# Nanobody substitutions at the surface of CutA

The nanobody covers a patch of helix, strand and loop on the cation tolerance protein CutA, from bacteria of the candidate phyla. This surface mixes charged side chains with exposed tyrosines. All structures and effects described here come from computation rather than experiment.

Target sequence: MVFLYITCPTLEEAKKISHELIRQKVAGCVNIAPIQSIYRDNEGAKEVSEFSLFVKTIDSKVQEVEDVARGIHSYKVPCIATFSLHRLNREYKEWLATAMA

Starting nanobody: EVQLVESGGGLVQPGGSLRLSCAASGYTSSISATGWYRQAPGKGREFVAAITWNDVPIYADSVKGRFTISRDNSKNTVYLQMNSLRAEDTAVYYCAAILEGSKSPDYWGQGTQVTVSS

Here is the predicted structure of the unmutated complex.
């Protein structure tokens, strides 16, 4: 089991990516949260509002998640990070497998 | 530096149609997405639609199925075709552009008024 972390500029884009991931059964669940991002541009530090996605899936689907996200994403260089879970409770792991079947 | 100029606003009856245009000039090759926001009197600015560098359209739920965003790269112009207009679509419509490396709109147009009234 893995999570992917993706950031988007708008709720609408986050929802479009999430719905496509669910439709293609390459993710079992996506959490969307509003975030504040601080990054550097030509003028120094900039604060913006973005949306984060936590994509819950299996290791064999990671490339497909990236491909879907990259195909929709308005950033030319989006953040798409994968991290492995040390442990996930059995009931939830079984639910995710069923949702992606 | 990018400049955005909107056109195509006006007065229309409910159920009618308008097409907005957003012409971009300057360093337009740096644009990663172009979109439309709108602001009704006394309300905050809300997202309407955007088109990505990869030609993917994104719509607010309130306009999906009625509005269509498109791009003509030969003219550096983005269009918003607005059909089945309703009174609640009345607003000033702003074109906005996100540049490469940016996370939010860097440039805004002057706005164009759309009024839907019987």
């Amino acid at each position: 089991m893995v999570f992917l972390y993706i950031t988007c500029p708008t709720l609408e884009e986050a929802k479009k990516i999430s719905h496509e991931l669910i439709r293609q059964k390459v993710a079992g669940c996506v959490n969307i949260a509003p975030i504040q991002s601080i990054y550097r541009d030509n003028e120094g530090a900039k604060e913006v509002s973005e949306f984060s996605l936590f994509v819950k899936t299996i290791d064999s689907k990671v490339q497909e998640v990236e491909d879907v996200a990259r195909g929709i994403h308005s950033y030319k260089v989006p953040c798409i990070a994968t991290f492995s879970l040390h442990r996930l409770n059995r009931e939830y792991k079984e639910w995710l497998a069923t949702a992606m079947a | 530096e990018v400049q955005l100029v909107e056109s195509g606003g006006g007065l229309v009856q409910p159920g009618g149609s308008l097409r907005l245009s957003c012409a971009a000039s300057g360093y337009t090759s740096s644009i990663s997405a172009t979109g439309w926001y709108r602001q009704a009197p006394g309300k905050g600015r809300e997202f309407v639609a955007a088109i990505t560098w990869n030609d993917v359209p994104i719509y607010a739920d309130s306009v999906k199925g009625r509005f269509t965003i498109s791009r003509d790269n030969s003219k550096n112009t983005v269009y918003l075709q607005m059909n089945s207009l309703r009174a609640e679509d009345t607003a000033v419509y702003y074109c906005a552009a996100i540049l490469e490396g940016s996370k939010s709109p860097d440039y805004w147009g002057q706005g164009t008024q759309v009024t839907v009234s019987s």

Numbering is sequential along each chain and follows no antibody scheme. Substituted residues belong to the binder, and their partners to the target. Each variant is compared with the parent sequence, the best design up to that point.

## I31→E + S102→I + K103→F

I31 in CDR1 grazes target K76. In CDR3, S102 hydrogen-bonds to Y39, while K103 makes backbone hydrogen bonds to Y39 and Y75 and packs against both, as well as V48 and E50.

Predicted affinity is essentially unchanged, and the parent sequence stays. F103 still packs against Y39 and E50, but I102 makes only glancing contacts and E31 no steady ones. Binder E100 loses its salt bridge while binder I98 gains packing on target Y75, so losses and gains may cancel.

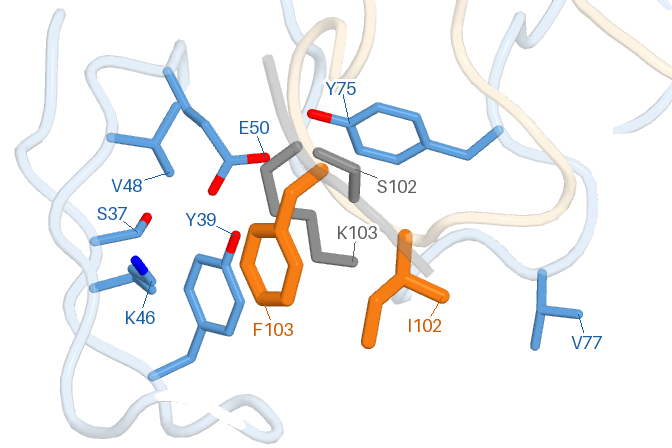
K103→F and S102→I near target Y39, E50 and Y75, with old side chains gray, new ones orange and target residues blue. These views use one predicted model apiece and draw its polar contacts as dashes; the text goes by what most predictions agree on, which may be fewer bonds.

## G101→R + K103→N + D106→G

Within CDR3, G101 brushes target Y39, K103 lies against the tyrosines, and D106 forms a salt bridge with K46.

Predicted affinity falls sharply, and no reliable pose emerges. Removing a charge pair and shortening residue 103 could both contribute.

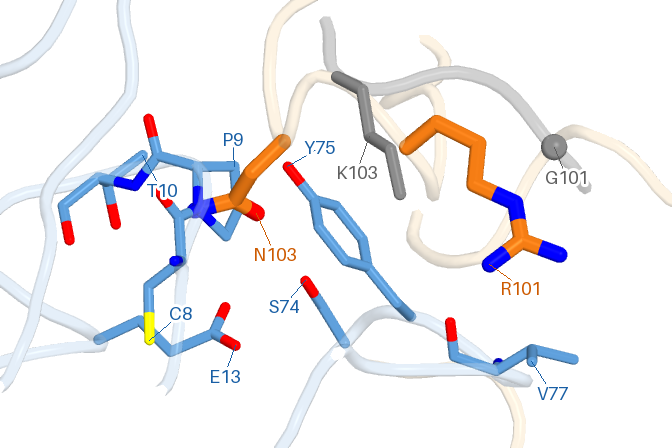
K103→N and G101→R overlaid on the parent pose, near target P9, Y75 and V77.

## V56→I + I58→G + Y59→H

In CDR2, V56 packs against target K16 and I72, I58 rests on E12 and E13, and Y59 skims E12.

The variant is a much poorer predicted binder, with no dependable placement. Glycine removes the side chain that covers the helix, a plausible but unisolated cause.

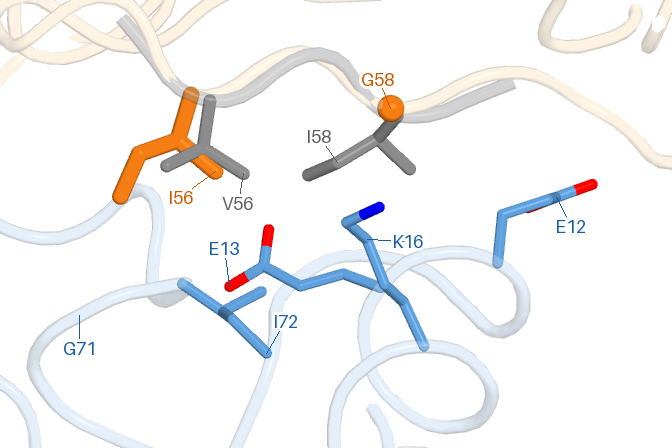
V56→I and I58→G overlaid on the parent pose, near target E12, E13, K16 and I72.

## A33→L + G101→N + K103→T

A33 in CDR1 lightly touches target S74, G101 lightly touches Y39, and K103 spans Y39, V48, E50 and Y75.

The combination is computed to be strongly unfavorable, and its pose is uncertain. Leucine may crowd the S74 loop, and threonine lacks lysine's reach.

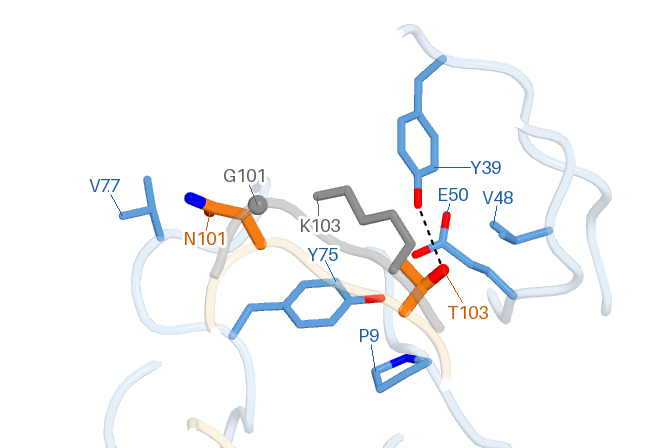
K103→T and G101→N near target Y39, V48, E50 and Y75.

## S102→M

The hydroxyl-bearing S102 of CDR3 hydrogen-bonds to target Y39.

Predicted affinity rises, and this variant becomes the parent sequence. M102 packs against Y39 and D41, and binder I98 gains packing on Y75, although binder K103 leaves V48. The longer side chain probably covers enough surface to outweigh the lost hydrogen bond.

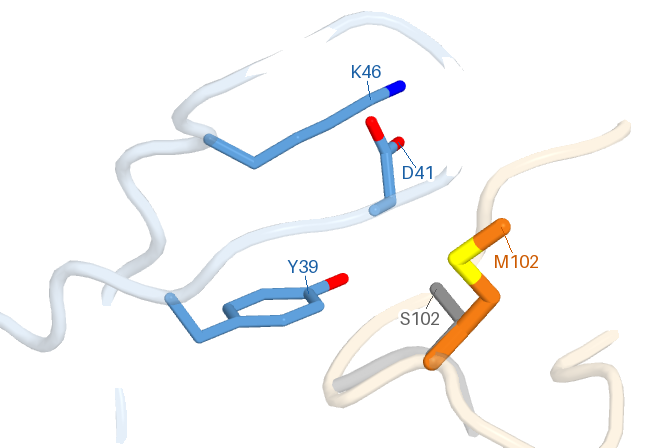
S102→M beside target Y39, D41 and K46.

## S32→D + Y59→R + K103→D

S32 in CDR1 hydrogen-bonds to the backbone of target S74 and packs against K76. Y59 grazes E12, and K103 contacts Y39, E50 and Y75.

Predicted affinity drops steeply, leaving no trustworthy pose. Aspartate at 103 would bring negative charge near target E50, which may be part of the penalty.

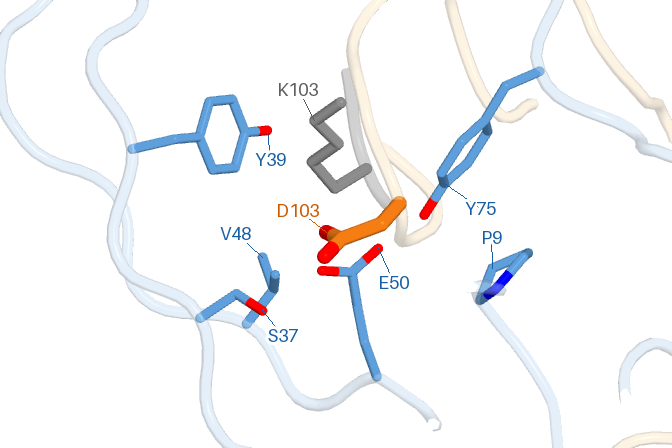
K103→D overlaid on the parent pose, near target Y39, E50 and Y75.

## A33→L

Here the small A33, at the edge of target S74, changes alone.

The result is a far poorer predicted binder. L33 and binder W53 now pack against S74, but binder S32 loses its packing on K76, I98 leaves Y75, and W53 loses a hydrogen bond to the H73 backbone. The extra bulk appears to displace its neighbors.

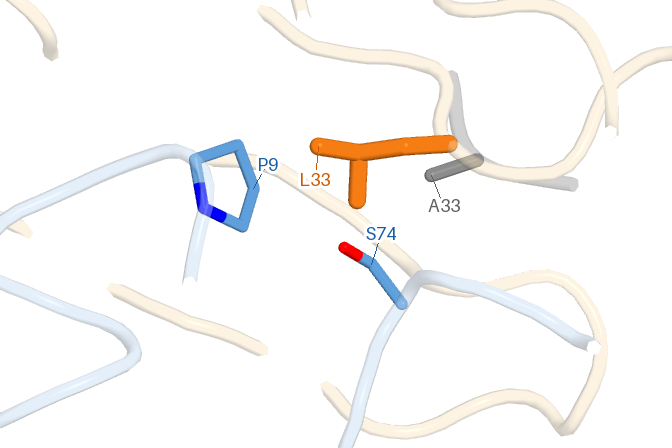
A33→L beside target P9 and S74.

## A33→D + M102→S + K103→R

A33 borders target S74, M102 packs against Y39 and D41, and K103 engages both tyrosines and E50.

Together these are computed to be highly unfavorable. R103 keeps lysine's contacts and adds a hydrogen bond to the V77 backbone, but S102 hardly reaches the target. D33 presses on S74 as leucine does, and binder S32 and I98 again lose packing. Crowding at 33 and the reversal at 102 are the likelier causes.

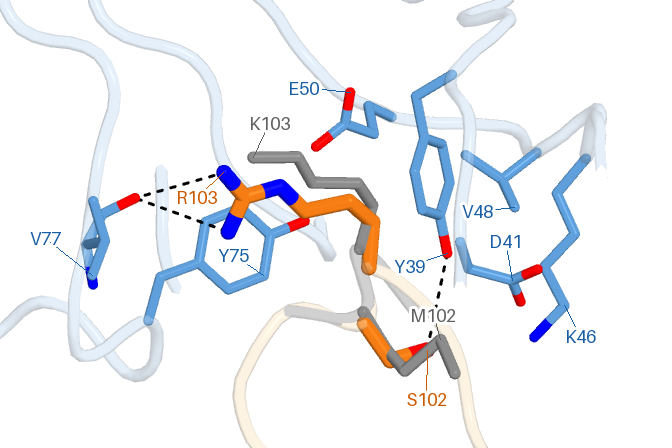
K103→R and M102→S near target Y39, D41, Y75 and V77.

## Y59→P + E100→W + S104→W

Y59 skims target E12. In CDR3, E100 packs against K76 and forms a salt bridge with it, and S104 rests on V48.

Predicted affinity falls a long way, with no convincing pose. The tryptophans may not fit, and proline may distort the backbone after CDR2.

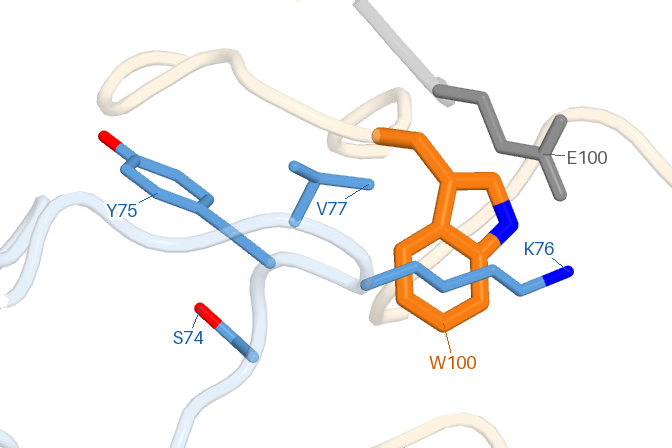
E100→W overlaid on the parent pose, near target S74, Y75 and K76.

## K103→Y

K103 packs against target Y39, E50 and Y75, with backbone hydrogen bonds to the tyrosines.

The substitution is computed to be roughly neutral and is not carried forward. Y103 retains the tyrosine contacts, trading E50 packing for a hydrogen bond to the V77 backbone. Positive charge therefore seems dispensable here when a large side chain supplies the packing.

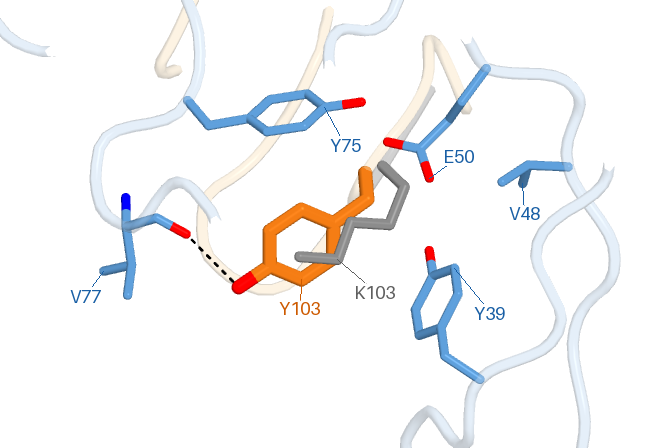
K103→Y among target Y39, E50, Y75 and V77.

## N54→F + P57→L + E100→Q

In CDR2, N54 brushes target R70 and G71, and the P57 backbone hydrogen-bonds to K16. E100 pairs with K76.

This is a much poorer predicted binder, whose placement is unresolved. Phenylalanine may suit the polar helix end badly, and glutamine cannot form the salt bridge, but their effects cannot be separated.

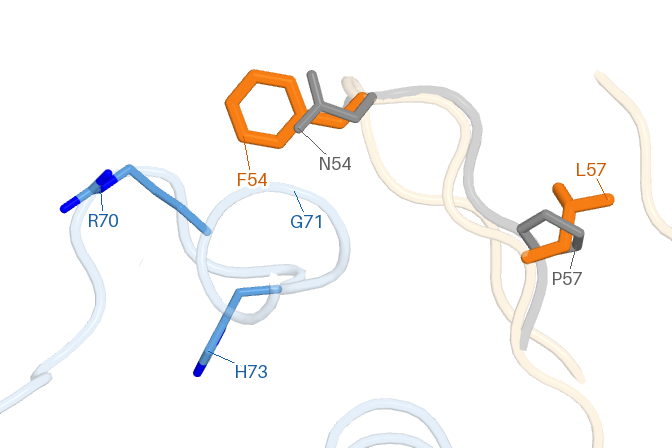
N54→F and P57→L overlaid on the parent pose, near target R70, G71 and H73.

## S32→T + N54→K + I98→R

S32 contacts the target S74 backbone and K76, N54 grazes R70 and G71, and I98 in CDR3 packs against P9 and Y75.

The set is computed to be favorable, and all three substitutions enter the parent sequence. T32 keeps only the K76 packing, while K54 hydrogen-bonds to the R70 backbone. R98 packs against S74 and Y75 and hydrogen-bonds to the backbone and side chain of S74.

Binder W53 shifts its hydrogen bond from H73 to S74, and binder M102 leaves Y39. Binder K103 loses its bond to Y75 but regains V48 and forms a salt bridge with E50. Long donors reaching exposed oxygens plausibly explain the gain, though no substitution is isolated.

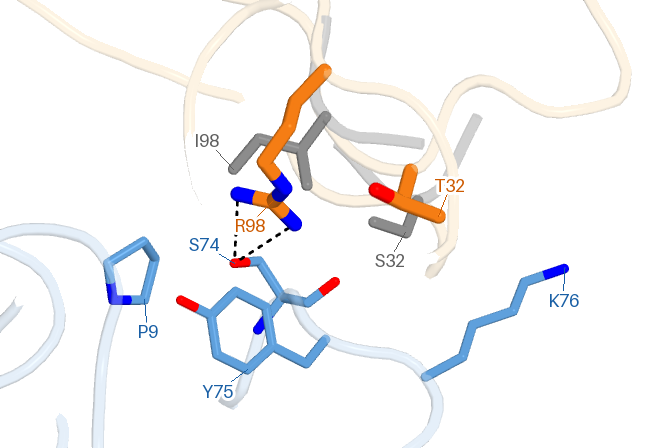
I98→R and S32→T near target P9, S74, Y75 and K76.

## T32→N + T52→G + V56→N

T32 packs against target K76. In CDR2, T52 rests on S74 and V56 on K16 and I72.

Predicted affinity falls markedly, and the complex cannot be modelled reliably. Removing one packing side chain and making others more polar may loosen the fit.

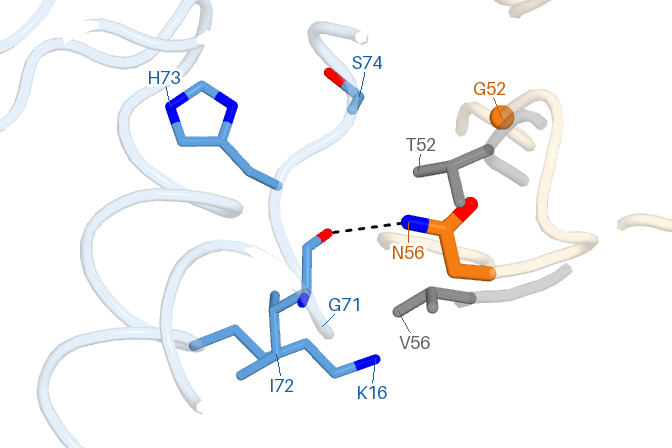
V56→N and T52→G near target K16, I72 and S74.

## I58→K + E100→Q + K103→N

I58 covers target E12 and E13, while E100 and K103 form salt bridges with K76 and E50, respectively.

The variant is a far poorer predicted binder and lacks a credible pose. Both charge pairs are removed, and lysine near the helix glutamates apparently does not compensate.

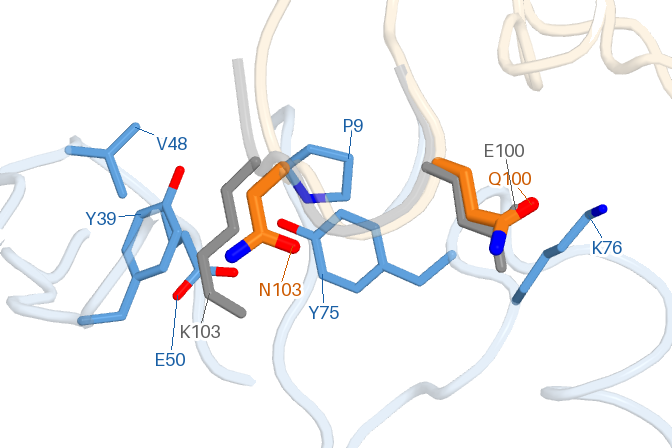
K103→N and E100→Q overlaid on the parent pose, near target Y39, E50 and K76.

## W53→D + I58→Q + K103→E

W53 in CDR2 packs against target K76 and hydrogen-bonds to the S74 backbone. I58 lies on E12 and E13, and K103 pairs with E50.

These substitutions are computed to be very unfavorable, with no secure pose. Likely contributors are lost nonpolar packing and repulsion between binder E103 and target E50.

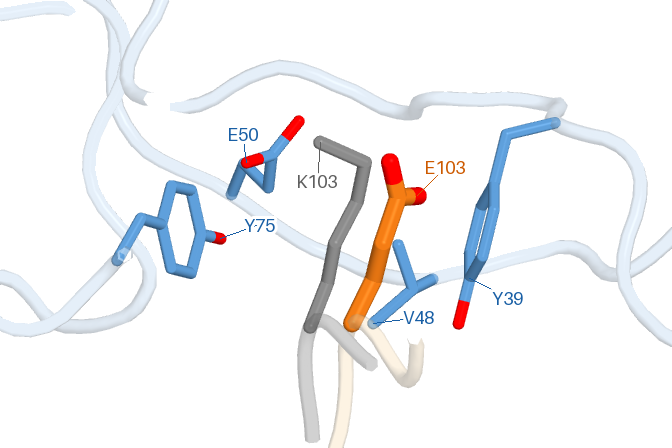
K103→E overlaid on the parent pose, near target Y39, V48, E50 and Y75.

## A33→S + P57→L + M102→Q

A33 grazes target S74, P57 bonds to K16 through its backbone, and M102 now packs only against D41.

Predicted affinity rises, and all three substitutions are kept. Q102 retains the D41 packing and adds hydrogen bonds to Y39 and K46, the likeliest source of the gain, though untested alone. S33 makes no steady contact, and binder R98 loses its packing on S74. L57 preserves the backbone bond, suggesting that its companions account for the earlier loss with P57→L.

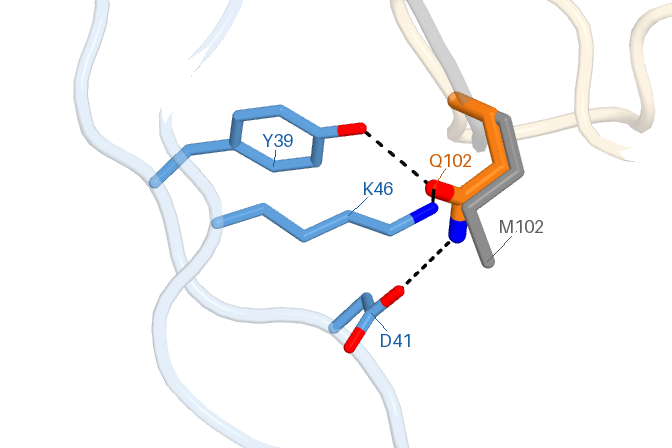
M102→Q beside target Y39, D41 and K46.

## What the CutA surface favors

The best design carries S32→T + A33→S + N54→K + P57→L + I98→R + S102→Q. It is a far better predicted binder than the starting nanobody, and its interface is modelled with confidence.

Final nanobody: EVQLVESGGGLVQPGGSLRLSCAASGYTSSITSTGWYRQAPGKGREFVAAITWKDVLIYADSVKGRFTISRDNSKNTVYLQMNSLRAEDTAVYYCAARLEGQKSPDYWGQGTQVTVSS

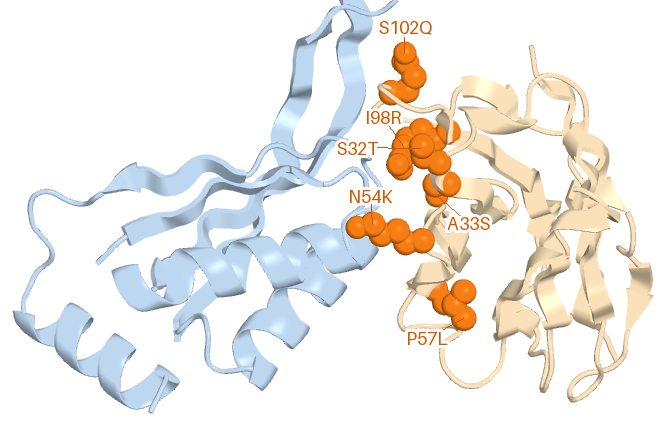
The final complex, with the target pale blue, the binder pale orange and side chains that differ from the start as orange spheres.

The predictions favor long hydrogen-bond donors at binder positions 54 and 98, facing target R70 and S74, and a side chain at 102 that reaches Y39 and D41, such as methionine or glutamine. Position 103 suits a long or aromatic residue against target Y39 and Y75. Binder T32, F47, T52, W53, V56 and I58 supply packing, while binder D61, E100 and D106 pair with target K15, K76 and K46.

The clearest thing to avoid is bulk at binder position 33. The predictions also disfavor short or acidic residues at 103 and the loss of CDR2 packing or salt bridges, although these lessons rest on combined substitutions.